# Substitutions in a minibinder against a UspA family protein

The target is a nucleotide-binding universal stress protein of the UspA family, from Propionibacterium.

Target sequence: MTYKRILVGVDGSEQATRAFHAACELAASQSASVHVVQVIDRDRLVRSPYGGGEEFYEHQVNRARENVAACLAEGRRLGIDVQGETISGSASLLLGRELPKEYEIDLIVLGSTGLSAVERLLLGSRSNYVLRNAPCDVLIVR

Starting minibinder: DDVSMEERDGIFIFEWKNKNGSYSFEAFSAEEAKEKRKKLGLPENINSAEDMMEFAEKLKEEQDQ

Co-folded model of the target and the binder:
């Protein structure tokens, strides 16, 4: 089984970091490229009950840009061909269908918390959506 | 217009804003950056923020054609 184009979902968590490094190990062994993506849900973030939603969203965008940049620097130090993106939208839809189709991804790598916002009982349903609907292999890193 | 470049421990991170509002990134080792600059007709060395911005702008021009 040979992968050539790996998609990694990140969010700044330790699980996402481990998922990123697992993707890099696979990429090194198979001469694959790695696409690093952090998805931001603008609608959820802007609807703050405290009225500062747009500033909070912009802060999260800047954090996501920093997270992706840090992954790219690390991936390049490891000798991996890496590219990155931050994008607004549904993490399940983007990581599970749209981005794999757009970038011709043949492996999706996610940390156990990378898709879920906090819903412990529903973690399986979001990962399950990706697993049921992804056009390629999925690796969940715990 | 919405392009930038930064360096992290000898790795150059090129960032640009896409038409849909997302941000894309590409990374270059120091050696790769020199090779790419040569192909773009730029001096090999990056010595200033202005040099980094010129590099980012040339990379964006290459992508937009």
């Amino acid at each position: 089984m040979t992968y050539k184009r790996i998609l990694v979902g990140v969010d700044g968590s330790e699980q996402a970091t481990r998922a990123f490094h697992a993707a890099c190990e696979l990429a090194a062994s198979q001469s694959a490229s790695v696409h690093v993506v952090q998805v931001i849900d603008r609608d959820r973030l802007v609807r703050s009950p405290y009225g500062g939603g747009e500033e909070f969203y912009e802060h999260q965008v800047n954090r996501a840009r920093e997270n992706v940049a840090a992954c790219l620097a690390e991936g390049r130090r490891l000798g991996i061909d890496v590219q990155g993106e931050t994008i607004s939208g549904s993490a399940s839809l983007l990581l599970g269908r749209e981005l794999p189709k757009e970038y011709e991804i043949d492996l999706i790598v996610l940390g156990s918390t990378g898709l879920s916002a906090v819903e412990r009982l529903l973690l399986g349903s979001r990962s399950n959506y990706v697993l049921r609907n992804a056009p390629c292999d999925v690796l969940i890193v715990r | 217009d919405d392009v930038s470049m930064e360096e992290r421990d000898g790795i150059f991170i090129f960032e640009w804003k896409n038409k849909n509002g997302s941000y894309s990134f590409e990374a270059f080792s120091a050696e790769e950056a020199k090779e790419k600059r040569k192909k773009l007709g730029l001096p090999e060395n990056i010595n200033s923020a202005e040099d980094m911005m010129e590099f980012a702008e040339k990379l964006k021009e290459e992508q937009d054609q």

Every structure and outcome here comes from a computer prediction, and none is measured in an experiment.

## S22T and F28Y

The starting design is the first baseline. In its third strand, Ser22 rests against target Ile87 and Phe28 grazes target Arg76. With both substitutions, computed binding drops sharply. The mutant has no reliable predicted pose, and the two changes cannot be told apart.

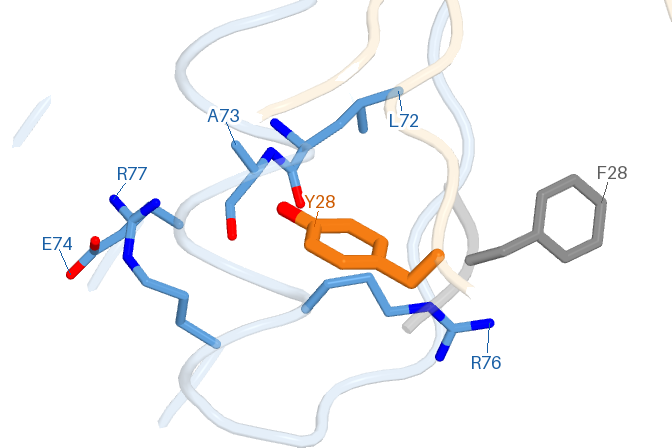
F28Y on the baseline pose near target Leu72, Arg76 and Arg77, with the old side chain gray, the new one orange and target residues blue. Throughout, dashed lines are the polar contacts of just the one model drawn; the text counts only contacts that most of the models share.

## I13Y and Y23Q

Binder Ile13, in the second strand, lies against Ala69, Leu72 and Ala73 of a target helix. Binder Tyr23 leans on target Arg65 and hydrogen-bonds to target Thr86, backbone to backbone. Computed binding goes far down, and no dependable pose emerges. Tyrosine may crowd the helix, or glutamine may cover Arg65 less well than a ring.

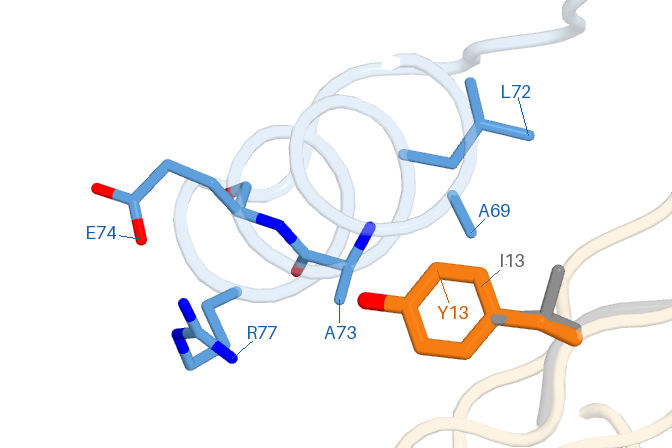
I13Y on the baseline pose, beside target Ala69, Leu72 and Ala73.

## F25P and A27S

Binder Phe25 reaches target Arg65, Val68 and Leu72 in the helix and Gly84, Glu85 and Thr86 in a strand, sharing a backbone hydrogen bond with Gly84. Binder Ala27 touches target Leu72 and Arg76, with a backbone hydrogen bond to the latter.

Computed binding falls steeply, leaving the binder's placement uncertain. Proline is the likelier cause, since it removes both the ring and a backbone NH used in strand pairing, but the serine may contribute.

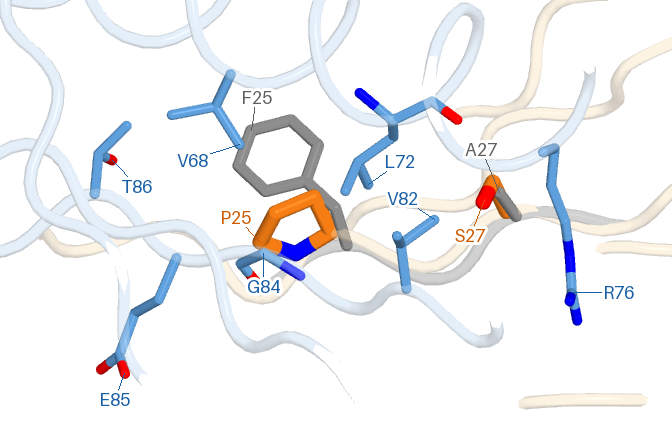
F25P and A27S on the baseline pose, with target Val68, Leu72, Arg76 and Gly84.

## S29T

Binder Ser29, in the third strand, only brushes target Arg76. With threonine here, computed binding goes up, and this mutant becomes the baseline. Thr29 now sits against Arg76, although Ala27 loses its backbone hydrogen bond to that residue. The extra methyl group may supply useful packing.

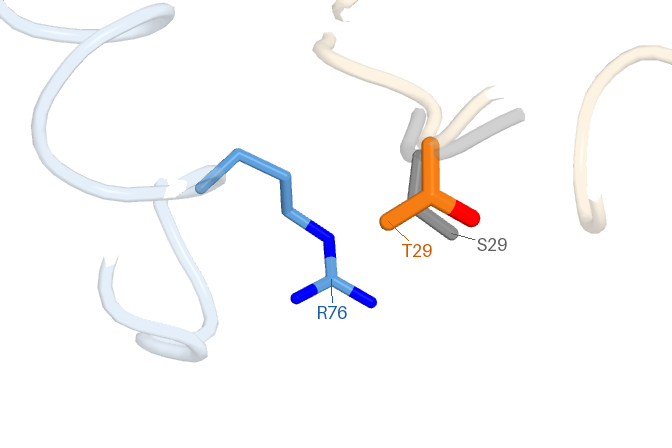
S29T next to target Arg76.

## A27D

Binder Ala27 nestles against target Leu72 and Arg76. Aspartate sends computed binding far down, with no trustworthy pose. A nearby arginine might seem to invite an acid, but pressing a larger, charged group against leucine probably costs more than a salt bridge could return.

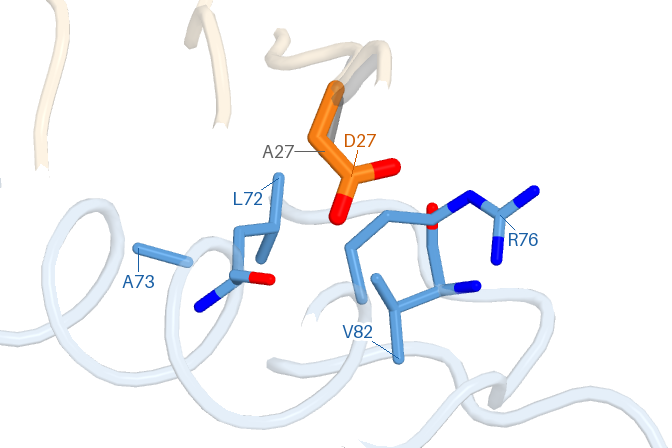
A27D on the baseline pose, near target Leu72 and Arg76.

## F25R and F28Y

Binder Phe25 bridges the target's helix and strand, while binder Phe28 skims target Arg76. The result is a large fall in computed binding, and the prediction settles on no clear pose. Arginine would put a positive charge beside target Val68, Leu72 and Arg65, a plausible penalty, though F28Y is not ruled out.

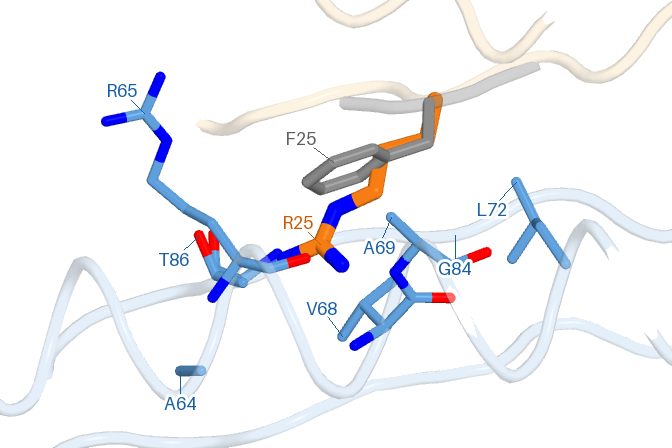
F25R on the baseline pose, among target Arg65, Val68, Leu72 and Thr86.

## E15L

Binder Glu15, in the second strand, forms a salt bridge with target Arg65. On changing it to leucine, computed binding goes down a long way. Leu15 still touches Arg65 but cannot pair with its charge. Because this substitution comes alone, it is good evidence that the salt bridge matters.

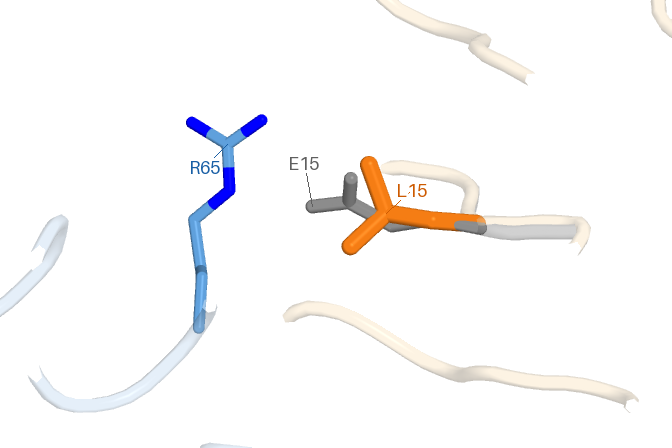
E15L beside target Arg65.

## R8Y and E15R

In the binder's first strand, Arg8 makes a salt bridge with target Glu66 and lies across target Ala69 and Ala73. Binder Glu15 pairs with target Arg65. Computed binding is much lower for this mutant.

Tyr8 keeps the alanine contacts but loses the salt bridge, and Arg15 brings a like charge against Arg65. Binder Tyr23 gains a hydrogen bond to Arg65, while Ala27 slips off target Leu72 and Thr29 off target Arg76. Losing two charge pairs probably explains much of the fall.

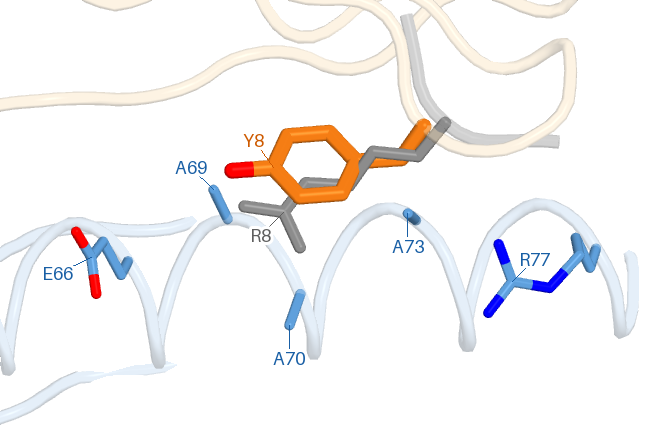
R8Y near target Glu66, Ala69 and Ala73.

## P43D and A49P

Binder Pro43 is in a loop and Ala49 in the second helix, and neither has a lasting contact with the target. Computed binding rises, so both substitutions enter the baseline. The new residues also stay clear of the target, so contacts do not explain the gain. An effect on the binder's own fold is possible.

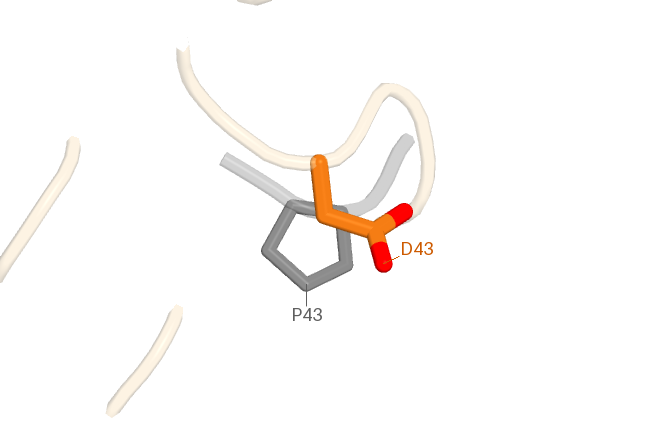
P43D, with no target residue close enough to draw.

## E31K and N47K

Binder Glu31, in the first helix, and Asn47, in a loop, make no steady contact with the target. Computed binding stays about level, and the baseline is kept. Neither lysine engages the target, which may be why the added positive charge is tolerated.

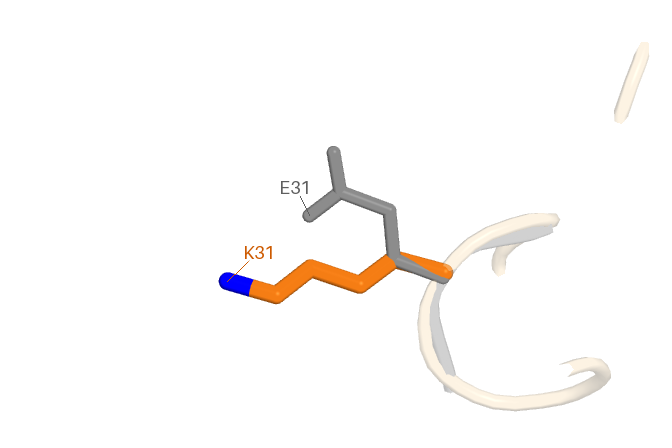
E31K, with no target residue within drawing range.

## I13F and E26M

Binder Ile13 covers target Ala69, Leu72 and Ala73, whereas Glu26, in the third strand, scarcely reaches Leu72. Down goes computed binding, by a wide margin, and the pose becomes unreliable. Together with I13Y, this suggests that a ring is too bulky here, although neither substitution comes alone.

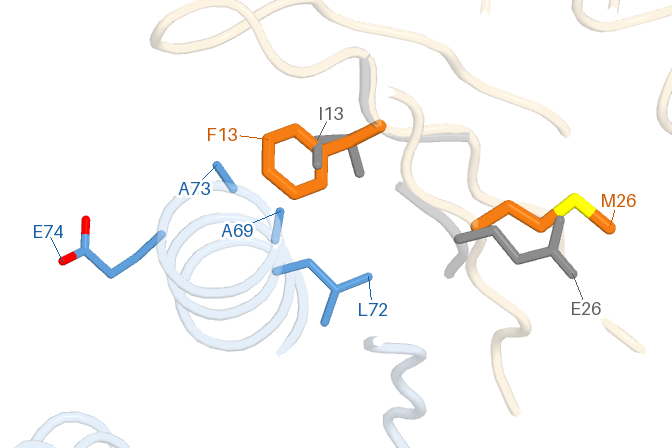
I13F and E26M on the baseline pose, by target Ala69, Leu72 and Ala73.

## D43P and N45E

Asp43 and Asn45 are binder loop residues with no persistent target contact, and D43P restores the original proline. Computed binding goes down. The new residues make no steady contact either, so the interface offers no explanation. The result fits a preference for Asp43, but N45E could equally be responsible.

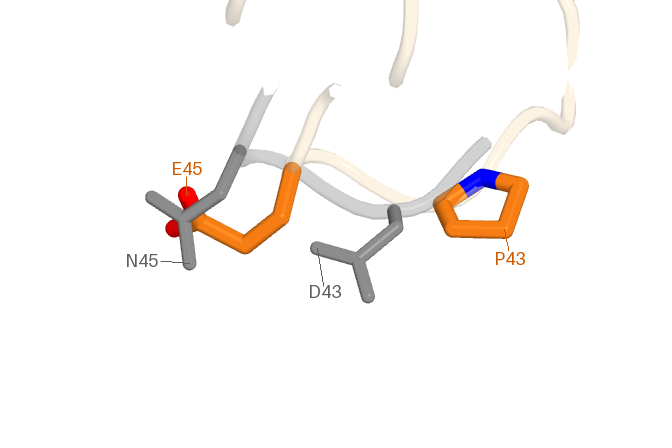
D43P and N45E, with no target residue near enough to show.

## D9E and S22A

Binder Asp9, in a loop, barely reaches target Arg77 in this baseline, and binder Ser22 sits against target Ile87. Computed binding declines steeply.

Glu9 does form a salt bridge with Arg77, but the pose shifts and Ala22 only grazes target Thr86 and Ile87. Binder Ile13 also leaves target Ala69, and Thr29 leaves target Arg76. The new charge pair apparently cannot offset the lost packing.

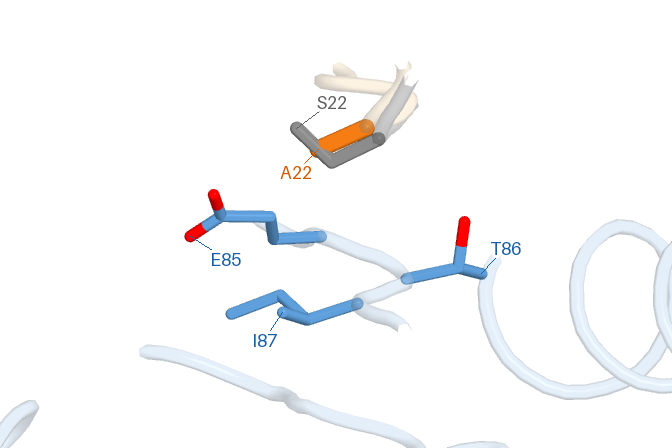
S22A near target Glu85, Thr86 and Ile87.

## R8E and D9Y

Binder Arg8 pairs with target Glu66 and covers target Ala69 and Ala73, while binder Asp9 lightly touches target Arg77. This mutant shows a large drop in computed binding and no convincing pose. Glu8 would face another acid in Glu66, so repulsion is a likely contributor, with the role of Tyr9 unresolved.

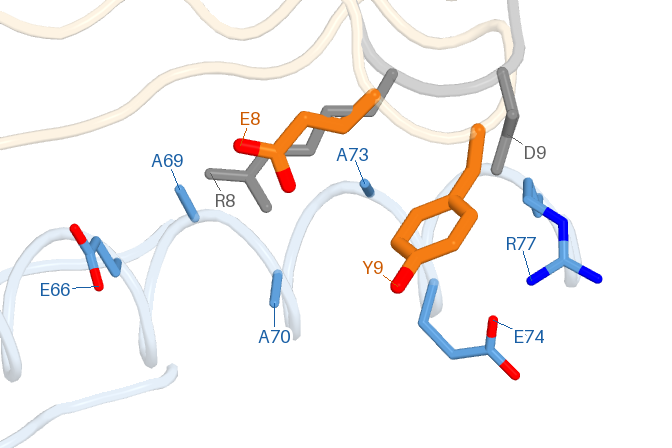
R8E and D9Y on the baseline pose, near target Glu66, Ala73 and Arg77.

## W16R and T29S

Binder Trp16, in the second strand, has no steady target contact. Binder Thr29 rests on target Arg76, and T29S restores the original serine. Computed binding goes up, and the baseline takes both substitutions.

Arg16 stays off the target, and Ser29 just brushes Arg76. Binder Ile11 loses contact with target Arg77, and Ile13 with target Ala69. Binder Glu6 no longer lies near the like charge of target Glu66, which may help. Since S29T alone raises computed binding earlier, W16R is the likelier source of the gain, but this is untested.

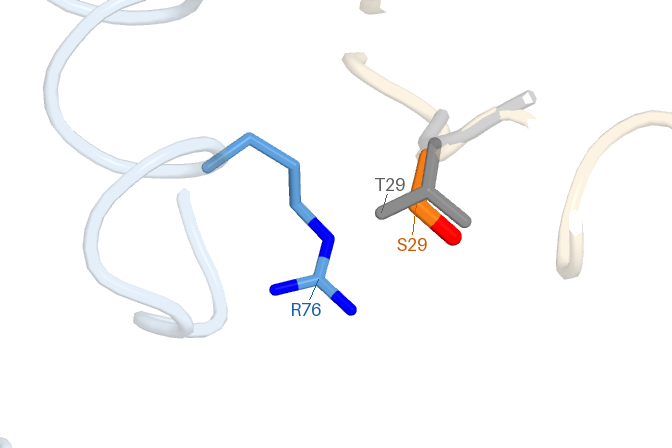
T29S beside target Arg76.

## S22M and E32L

Binder Ser22 contacts target Ile87, and Glu32, in the binder's first helix, forms a salt bridge with target Arg76. Computed binding plunges, and no pose can be trusted. Leucine cannot keep the salt bridge and methionine may fit poorly by Ile87, so either could be the cause.

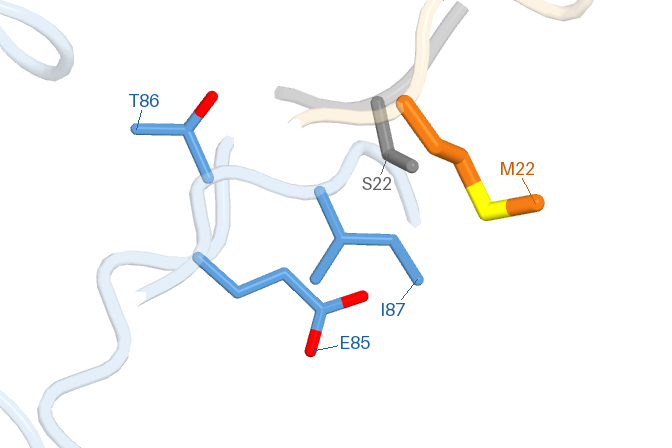
S22M on the baseline pose, near target Glu85, Thr86 and Ile87.

## E15Y and E26S

Binder Glu15 pairs with target Arg65, and binder Glu26 skims target Leu72. Computed binding ends up far below the baseline. Tyr15 lies against Arg65, and Ser26 still hardly touches Leu72. Binder Ile13 regains target Ala69, and Tyr23 gains a backbone hydrogen bond to target Thr86. As with E15L, packing seems a poor replacement for the salt bridge.

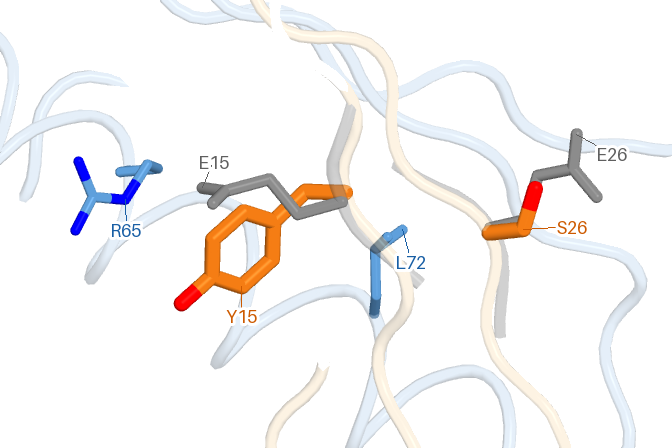
E15Y and E26S with target Arg65 and Leu72.

## E15K and F28I

Binder Glu15 holds its salt bridge to target Arg65, while binder Phe28 has only glancing contact with target Arg76. Computed binding goes down heavily, with no well-defined pose. Lysine would turn attraction to Arg65 into repulsion, consistent with every other replacement of Glu15, though F28I may add to the loss.

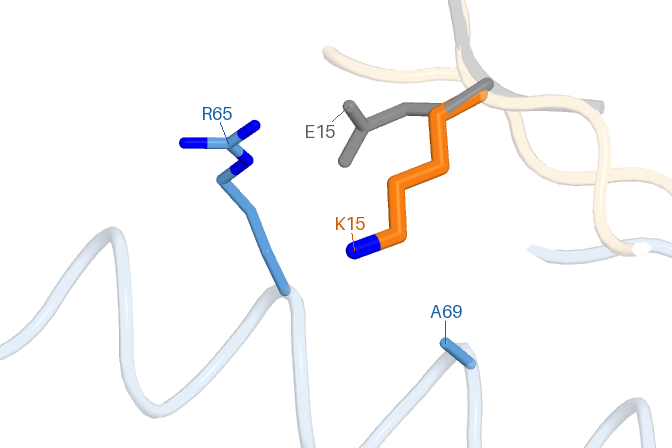
E15K on the baseline pose, near target Arg65 and Ala69.

## The resulting design

The best design overall is the baseline reached with W16R and T29S: DDVSMEERDGIFIFERKNKNGSYSFEAFSAEEAKEKRKKLGLDENINSPEDMMEFAEKLKEEQDQ

It differs from the start by W16R, P43D and A49P, none of which makes a steady target contact. Its computed binding is far higher than the start's, and its interface is predicted with confidence.

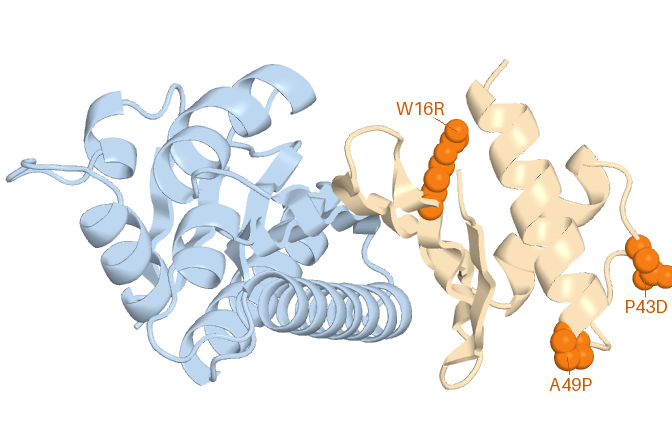
The whole final complex, with the target pale blue, the binder pale orange and side chains that differ from the start as orange spheres.

## What this target wants

The predictions favor a binder strand that pairs with the target's strand, binder Tyr23 to target Thr86 and binder Phe25 to target Gly84. Phe25 also supplies a nonpolar ring against target Val68, Ala69 and Leu72, and Tyr23 covers target Val61 and Arg65. Along the target helix, the favored binder residues are aliphatic Ile11 and Ile13 over Ala73, and small Ala27 against Leu72 and Arg76. Binder Ser22 is best kept beside target Ile87.

Three salt bridges surround this packing: binder Glu15 with target Arg65, binder Arg8 with target Glu66, and binder Glu32 with target Arg76.

The clearest things to avoid, each shown by a single substitution, are losing the acid at binder position 15 and adding one at 27. Paired substitutions also argue, less firmly, against rings at 13, proline or arginine at 25, and removing the charges of Arg8 or Glu32. The predictions favor keeping these contacts and seeking gains at binder positions away from the interface.